Mutations in a minibinder designed against ribulose-phosphate 3-epimerase

A phenylalanine on a loop, flanked by an aspartate and a threonine, marks the site studied here on bacterial ribulose-phosphate 3-epimerase. The binder is a helical protein of 65 residues. All structures and binding effects described are computed, not measured.

Target sequence: MKNSAIAPSLMCADFTNIKQELATMQQCGIEYLHIDIMDGVFVPNITLSSAVVKQFRTHTTIPYDYHLMITNPEQKADMIDVKDGDLVSVHYESTPHVLKAVQAYKAKGAKVGVALNPATPINVLEYLLPEIDFVLIMTVNPGFAGQKMVESALDKIADTRKFLDKRGYKNMPIEVDGNVSNENAPKMRKSGADIFVAGTSSIYAKNTSLAQSIPDFRKLIN

Starting binder: MDRSIDDLLDALFQDFLNENFSDAEDREDARAMFAFAKAYVRRNGFGKEEAAEKMRRAMEELIDR

The two are predicted to dock like this:
């Protein structure tokens, strides 16, 4: 992917002023809105309903980047409001039928990726490559905090770039999510990442505005 | 404290929810939006008065579709 892309995490946005937040993101040329869908199995977090997510489309034309942290996603495609230009990622670990899941969301018109948790080897992608449009590499190691974990994630991004290139998928984007900070993002870019899920460690950092932080972050991943 | 602000915001939202939504699906959607707005307020460390004002704004946006 020639140009990098930013996918701000919508759940981090200022929901007390969401219409303005979306307008600012669009004015800054944001490529995707990252939508985390969770079923309460992975994390005890609030999930956005499909109705709420659909309503936000009346305030922006930015395509969605759905990150499905749900079990058996192949059975739940009717719950996801997909539009042309949207990305949908499903976790390899979420179902024994990951190829069926990919096919279900492609049938809805999405570009579909497979997300890998930190411990999942990249070679699981081998027979998925003809069916997927992108790869999502999770870069957080739950329960740990440390620079060593970030270095392991950088190696995995680089190994994924090599894996894809050797198999003829040089243009397949690599998305990264987790600790995509101002410090880590340029290293992830150098390692071969293309789409950056940005959160509170970068564009939503305290005491900054999106109008300032988005252009600053884009320079880091240039 | 954080609990005191949380209690204030929860009370404001419960009154708002009871006054504005009767349909189960609409109430669930409003709860999801409230949770994200509350997380934003907590992350930024606003005092009670500012937190309440921001949450009232969020609730007004829920009505204005």
């Amino acid at each position: 992917m020639k140009n990098s892309a930013i996918a701000p995490s919508l759940m981090c946005a200022d929901f007390t002023n969401i219409k303005q937040e979306l307008a600012t993101m669009q004015q800054c040329g944001i490529e995707y809105l990252h939508i985390d869908i969770m079923d309460g199995v992975f994390v005890p977090n609030i999930t956005l309903s499909s109705a709420v997510v659909k309503q936000f489309r009346t305030h922006t034309t930015i395509p969605y980047d759905y990150h499905l942290m749900i079990t058996n996603p192949e059975q739940k495609a009717d719950m996801i409001d997909v539009k042309d230009g949207d990305l949908v990622s499903v976790h390899y670990e979420s179902t024994p039928h990951v190829l069926k899941a990919v096919q279900a969301y492609k049938a809805k018109g999405a570009k579909v990726g497979v997300a890998l948790n930190p411990a999942t080897p990249i070679n699981v992608l081998e027979y998925l490559l003809p069916e997927i449009d992108f790869v999502l590499i999770m870069t957080v190691n739950p329960g740990f905090a440390g620079q060593k974990m970030v270095e392991s994630a950088l190696d995995k991004i680089a190994d994924t770039r090599k894996f894809l290139d050797k198999r003829g998928y040089k243009n397949m984007p690599i998305e990264v999510d987790g600790n995509v900070s101002n410090e880590n993002a340029p290293k992830m870019r150098k390692s071969g990442a293309d789409i950056f899920v940005a959160g509170t460690s970068s564009i939503y950092a305290k005491n900054t505005s999106l109008a300032q932080s988005i252009p600053d972050f884009r320079k880091l991943i240039n | 404290m954080d609990r005191s602000i949380d209690d204030l915001l929860d009370a404001l939202f419960q009154d708002f929810l009871n006054e504005n939504f009767s349909d189960a699906e609409d109430r669930e959607d409003a709860r999801a939006m409230f949770a994200f707005a509350k997380a934003y307020v907590r992350r930024n460390g606003f005092g009670k008065e500012e937190a309440a004002e921001k949450m009232r704004r969020a609730m007004e946006e829920l009505i204005d579709r």

That phenylalanine, target Phe15, meets Met33, Phe36 and Ala37 on the binder's second helix, while the third helix runs along target residues Thr16 to Lys19. Each round mutates the binder and is compared with the baseline, the best design up to that point.

Round 1 changes arginine 57 to asparagine in the third helix, where the arginine hydrogen-bonds to target Asn17. The change increases predicted affinity and enters the baseline. Asn57 bonds instead to the backbone of target Thr16, suggesting that a shorter, neutral side chain fits more easily beside this loop.

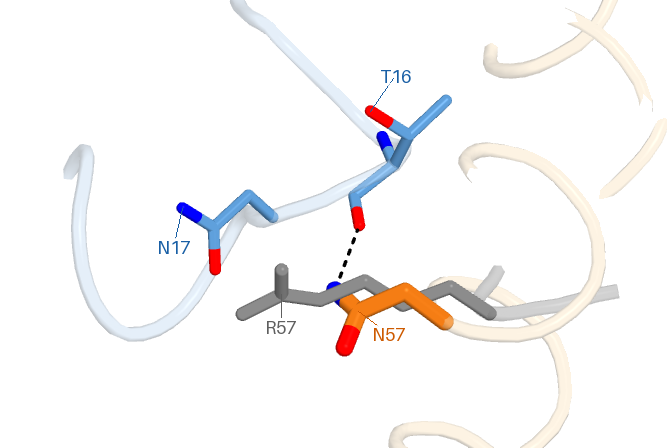
Arginine 57 to asparagine, with the old side chain in gray, the new one in orange, and target Thr16 and Asn17 in blue. Dashes in these pictures mark polar contacts in a single prediction; the text counts only contacts that most of the models share.

Round 2 changes alanine 32 to tryptophan and alanine 37 to threonine in the second helix. Ala32 grazes target Leu48, and Ala37 rests against target Phe15. Predicted engagement of the target wanes sharply, and the baseline stands. The variant cannot be placed reliably, so its contacts are unknown. Either larger side chain may crowd the helix against the target.

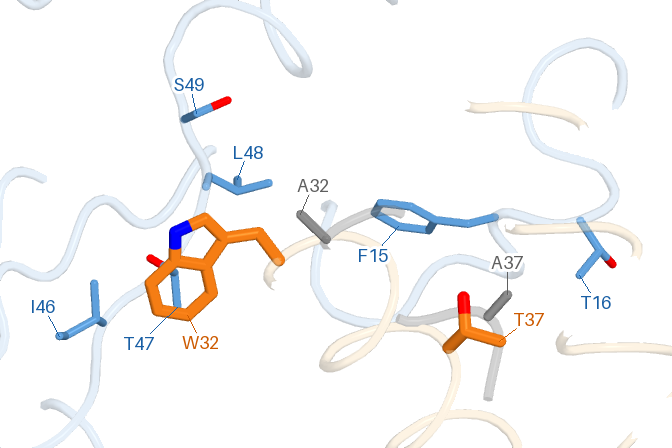
Alanine 32 to tryptophan and alanine 37 to threonine, near target Phe15, Thr16 and Ile46 to Ser49.

Round 3 changes tyrosine 40 to glutamate, arginine 43 to lysine and asparagine 57 to glycine. Tyr40 lies against target Asp14, Arg43 hydrogen-bonds with target Cys12 and Lys206 and touches Thr200, and Asn57 bonds to target Thr16. The binder is predicted to hold the target far less firmly, and the mutations are dropped. No dependable complex emerges. Repulsion between Glu40 and target Asp14 is plausible, as is loosening of the helix by glycine.

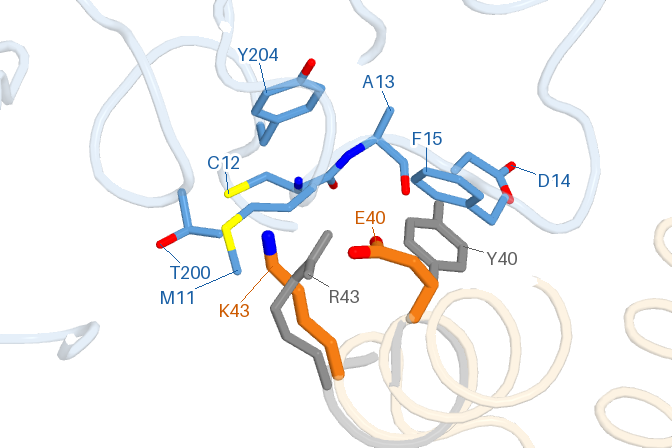
Arginine 43 to lysine and tyrosine 40 to glutamate, overlaid on the earlier pose near target Met11 to Phe15, Thr200 and Tyr204.

Round 4 changes methionine 33 to phenylalanine and arginine 65 to leucine. Met33 contacts target Phe15, Val52 and Phe56, while the terminal Arg65 lies against target Gln55. The pair increases predicted affinity and is carried forward. Phe33 sits among target Phe15, Ile18 and Phe56, and Leu65 also reaches Phe56. Better coverage of this hydrophobic patch probably helps, although neither mutation is isolated. Among other shifts, Tyr40 gains a hydrogen bond to target Asp14 and Asn57 loses its bond to target Thr16.

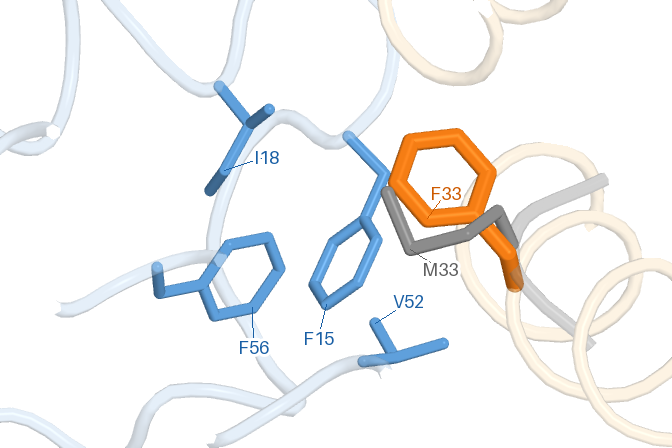
Methionine 33 to phenylalanine, with target Phe15, Ile18, Val52 and Phe56.

Round 5 changes alanine 32 to serine, alanine 35 to glutamate and aspartate 64 to serine. Ala32 touches target Leu48, Ala35 has no lasting contact, and Asp64 forms a salt bridge with target Lys19. Modelled engagement intensifies, and all three join the baseline. Ser32 keeps its contact and adds a hydrogen bond to the backbone of target Ser49, Ser64 hydrogen-bonds to target Lys19, and Glu35 stays off the interface. A small hydroxyl at position 32 may satisfy exposed backbone without crowding, but its share of the gain is unknown.

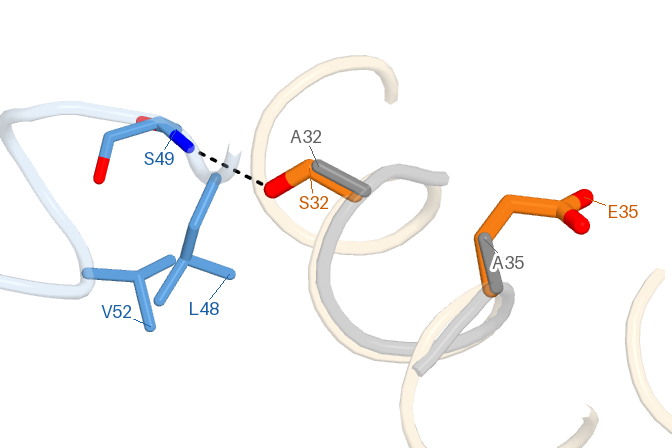
Alanine 32 to serine and alanine 35 to glutamate, with target Leu48, Ser49 and Val52.

Round 6 changes phenylalanine 34 to methionine, at a second-helix position without persistent target contact. The binder is predicted to hold the target about as firmly, so the baseline remains. Met34 also stays clear of the target, and the position apparently tolerates either hydrophobic residue.

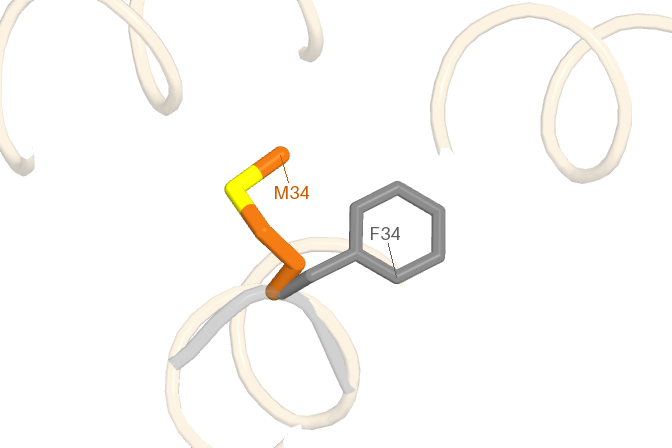
Phenylalanine 34 to methionine, with no target residue near enough to draw.

Round 7 changes aspartate 29 to tyrosine, phenylalanine 33 to serine and leucine 65 to lysine. Asp29 hydrogen-bonds to target Ser49, and the other two cover the hydrophobic patch. The combination greatly decreases predicted affinity and is discarded. Tyr29 spreads over target Ala51, Val52, Gln55 and Phe56, but Ser33 and Lys65 only brush the target, and binder Ser32 and Tyr40 lose their hydrogen bonds. The losses seem to outweigh both the tyrosine's packing and a new salt bridge from binder Glu25 to target Lys54.

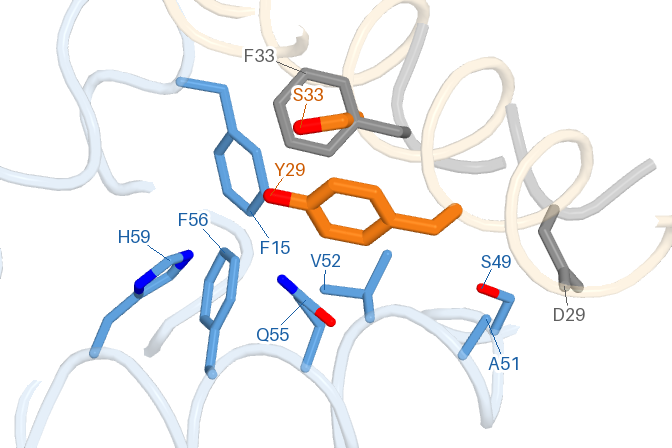
Aspartate 29 to tyrosine and phenylalanine 33 to serine, near target Phe15, Ser49, Val52, Gln55 and Phe56.

Round 8 changes valine 41 to isoleucine and arginine 56 to glutamate. Val41, in the second helix, grazes target Thr16, while Arg56, in the third, is off the interface. Predicted engagement persists essentially unchanged, and neither is kept. Ile41 now rests on target Thr16 and Glu56 finds no partner, so the extra packing appears to be worth little.

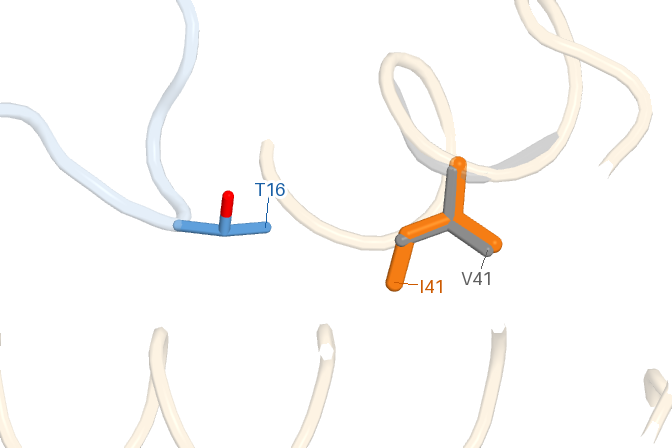
Valine 41 to isoleucine, beside target Thr16.

Round 9 changes aspartate 29 to glutamate, glutamate 61 to aspartate and leucine 65 to phenylalanine. Asp29 bonds to target Ser49, and Leu65 touches target Phe56. Glu61 lies along target Asn17 to Lys19, hydrogen-bonding to the backbone of Ile18 and Lys19 and pairing with the lysine's charge. The binder is predicted to hold the target much less firmly, and the baseline stands. Glu29 shifts to target Ala51 and Val52, Asp61 merely touches target Lys19, and Phe65 packs broadly around target Phe56. The acids keep their charge but lose their hydrogen bonds, suggesting that side-chain length matters.

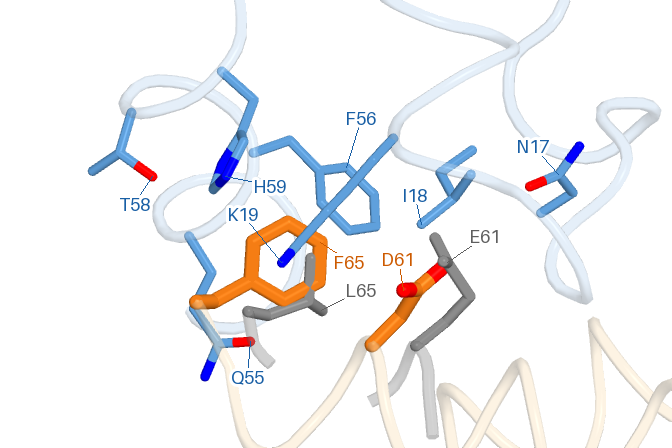
Leucine 65 to phenylalanine and glutamate 61 to aspartate, near target Asn17 to Lys19, Gln55, Phe56 and His59.

Round 10 changes asparagine 44 to glutamine, where the second helix just reaches target Lys206. The change does not appreciably alter predicted affinity and is not retained. Gln44 makes the same glancing contact, which suggests a peripheral position, although binder Arg43 gains packing against target Cys12.

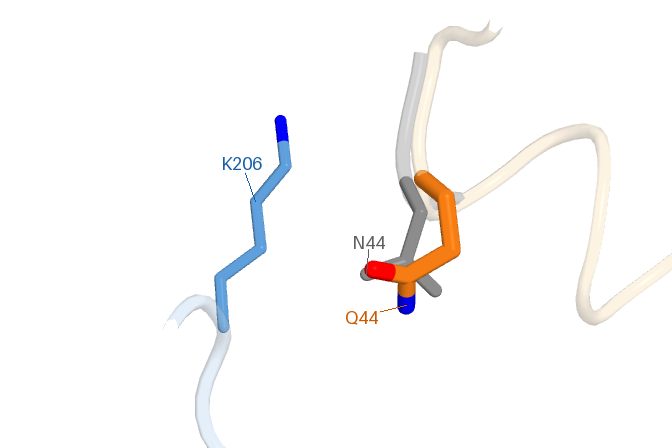
Asparagine 44 to glutamine, beside target Lys206.

Round 11 pairs asparagine 44 to glutamine with lysine 48 to methionine. Asn44 skims target Lys206, and Lys48, in the third helix, has no regular target partner. Computed engagement remains about the same, as does the baseline. Gln44 still only skims the lysine and Met48 stays off the interface, which probably explains the indifference.

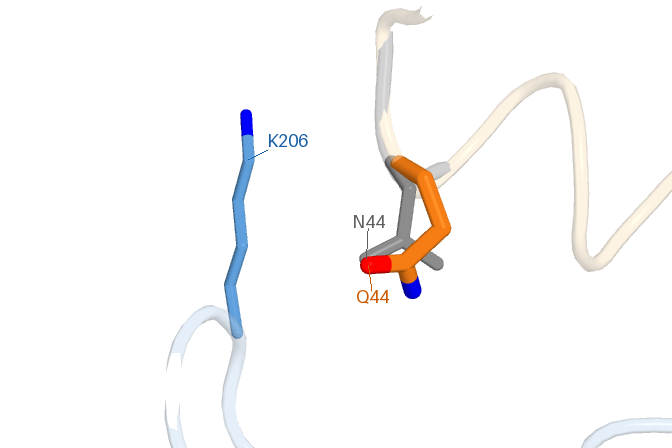
Asparagine 44 to glutamine in the paired variant, with target Lys206.

Round 12 changes serine 32 to isoleucine, glutamate 35 to arginine and tyrosine 40 to tryptophan. Ser32 contacts target Leu48 and Ser49, Glu35 has no partner, and Tyr40 bonds to target Asp14. The binder is expected to hold the target about as firmly, and the baseline is kept. Ile32 meets target Leu48 and Val52, Arg35 bonds to the backbone of target Ile46, and Trp40 covers target Ala13, Asp14 and Thr16. These gains may offset the hydrogen bonds lost at binder positions 29, 32 and 40.

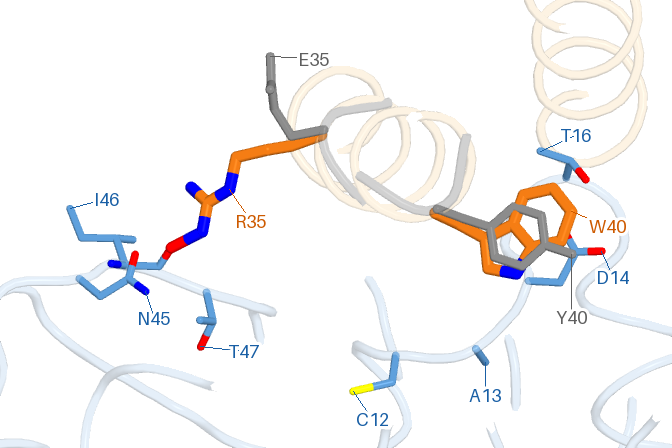
Tyrosine 40 to tryptophan and glutamate 35 to arginine, near target Cys12 to Asp14, Thr16 and Asn45 to Thr47.

Round 13 changes valine 41 to glutamate, arginine 43 to lysine and leucine 65 to valine. Val41 grazes target Thr16, Arg43 bonds to the backbone of target Cys12 and touches Thr200, and Leu65 meets target Phe56. The set greatly decreases predicted affinity and is dropped. The complex is too uncertain to reveal contacts. Lysine may fail to reproduce arginine's bond, valine may fall short of the patch, or the new acid may be poorly accommodated.

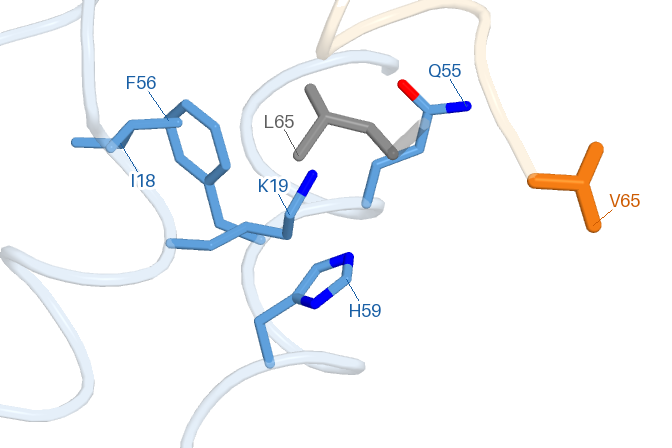
Leucine 65 to valine, overlaid on the earlier pose near target Ile18, Lys19, Gln55, Phe56 and His59.

Round 14 changes aspartate 6 to glutamate and asparagine 18 to aspartate in the first helix, and methionine 59 to phenylalanine in the third. None of the original residues consistently touches the target. Predicted engagement intensifies, and the variant becomes the baseline. The new residues also lie off the interface, and the only added contact is Ser32 packing against target Ser49. The contacts do not explain the gain, though an effect on the binder's own fold is possible.

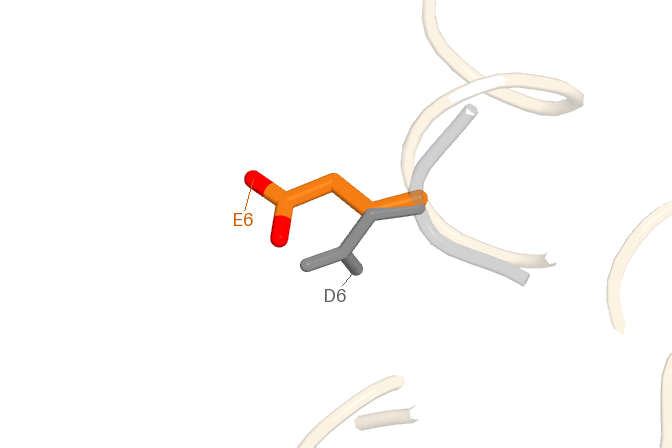
Aspartate 6 to glutamate, with no target residue within drawing range.

Round 15 changes aspartate 7 to arginine in the first helix, along with valine 41 to isoleucine and lysine 48 to methionine. Only Val41 reaches the target, lightly, at Thr16. The mutations leave predicted affinity essentially unaltered and are not adopted. Ile41 again settles against target Thr16 without evident benefit, while Arg7 and Met48 make no lasting contact.

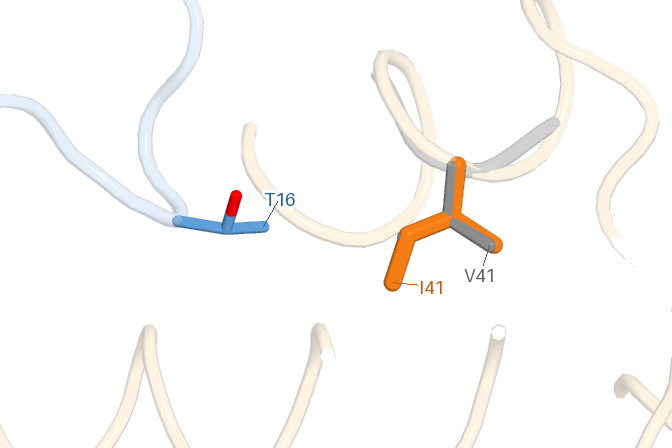
Valine 41 to isoleucine in the triple variant, with target Thr16.

Round 16 changes phenylalanine 33 to tyrosine, glutamate 61 to leucine and leucine 65 to serine. Phe33 occupies the hydrophobic patch, Glu61 bonds to the backbone of target Ile18 and Lys19, and Leu65 touches target Gln55 and Phe56. The binder is predicted to hold the target far less firmly, so the baseline stays. Tyr33 bonds to the backbone of target Phe15 but leaves Ile18, and Ser65 bonds to target Gln55 but leaves Phe56. Leu61 touches target Asn17 and Lys19 without hydrogen bonding. The new polar contacts probably cannot replace the glutamate's bonds and the lost nonpolar packing.

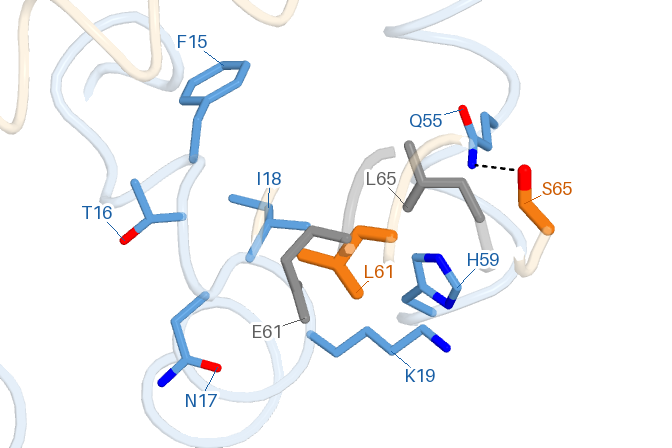
Glutamate 61 to leucine and leucine 65 to serine, near target Phe15 to Lys19, Gln55 and His59.

Round 17 changes lysine 54 to asparagine, alanine 58 to serine and leucine 65 to glycine. Binder Lys54 and Ala58 press on target Thr16 from the third helix, and Leu65 meets target Gln55 and Phe56. Modelled engagement wanes steeply, and the variant is set aside. Its position on the target is unresolved, but all three mutations reduce nonpolar surface, which may weaken packing along this side of the binder.

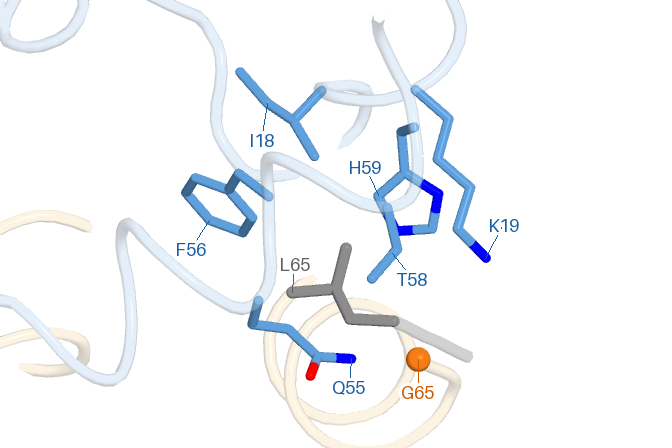
Leucine 65 to glycine, near target Ile18, Lys19, Gln55, Phe56, Thr58 and His59.

Round 18 changes serine 4 to glutamate and valine 41 to isoleucine. Ser4 lies off the interface in the first helix, and Val41 brushes target Thr16. The pair does not noticeably alter predicted affinity, and the baseline stands. Glu4 finds no target partner, and the closer fit of Ile41 against target Thr16 again seems to add little.

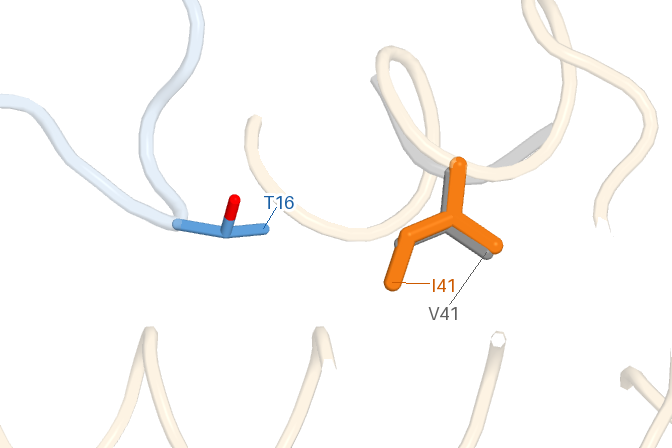
Valine 41 to isoleucine, next to target Thr16.

The best design overall is the baseline from round 14, which is predicted to bind far better than the starting binder. It carries Glu6, Asp18, Ser32, Phe33, Glu35, Asn57, Phe59, Ser64 and Leu65, and its interface is modelled with confidence.

Final binder: MDRSIEDLLDALFQDFLDENFSDAEDREDARSFFEFAKAYVRRNGFGKEEAAEKMRNAFEELISL

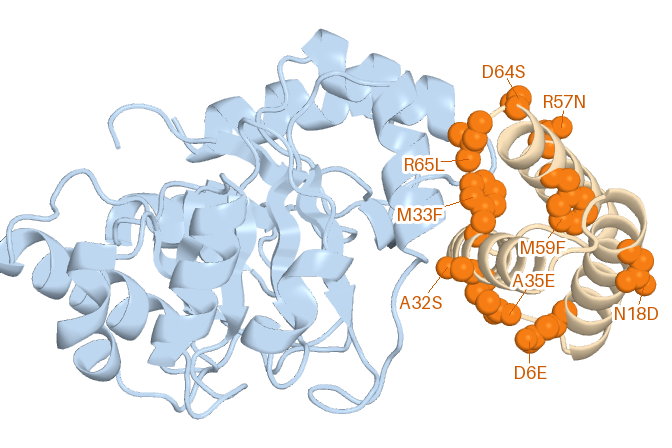
The final complex, with the target in pale blue, the binder in pale orange, and side chains that differ from the start as orange spheres.

For this target, the predictions favor a hydrophobic center bordered by well-placed hydrogen bonds. In the center, binder Phe33 covers target Phe15, Ile18 and Phe56, binder Phe36 (never varied) covers target Met11, Phe15, Thr47 and Leu48, and binder Leu65 meets target Gln55 and Phe56. On the second helix, the favored border has aspartate at 29 and serine at 32 for target Ser49, an aromatic residue at 40 against target Asp14, and arginine at 43 for the backbone of target Cys12. On the third, it has lysine at 54 and alanine at 58 against target Thr16, glutamate at 61 to reach the backbone of target Ile18 and Lys19, and serine at 64 beside that lysine.

The predictions are largely indifferent to the mutations tried at binder positions 34, 44 and 48, and to isoleucine at 41. They disfavor variants that replace Phe33 or Leu65, resize or remove the acids at 29 and 61, put lysine at 43 or an acid at 40 or 41, or combine tryptophan at 32 with threonine at 37. Each of these cautions comes from mutations made together, so the individual costs remain uncertain.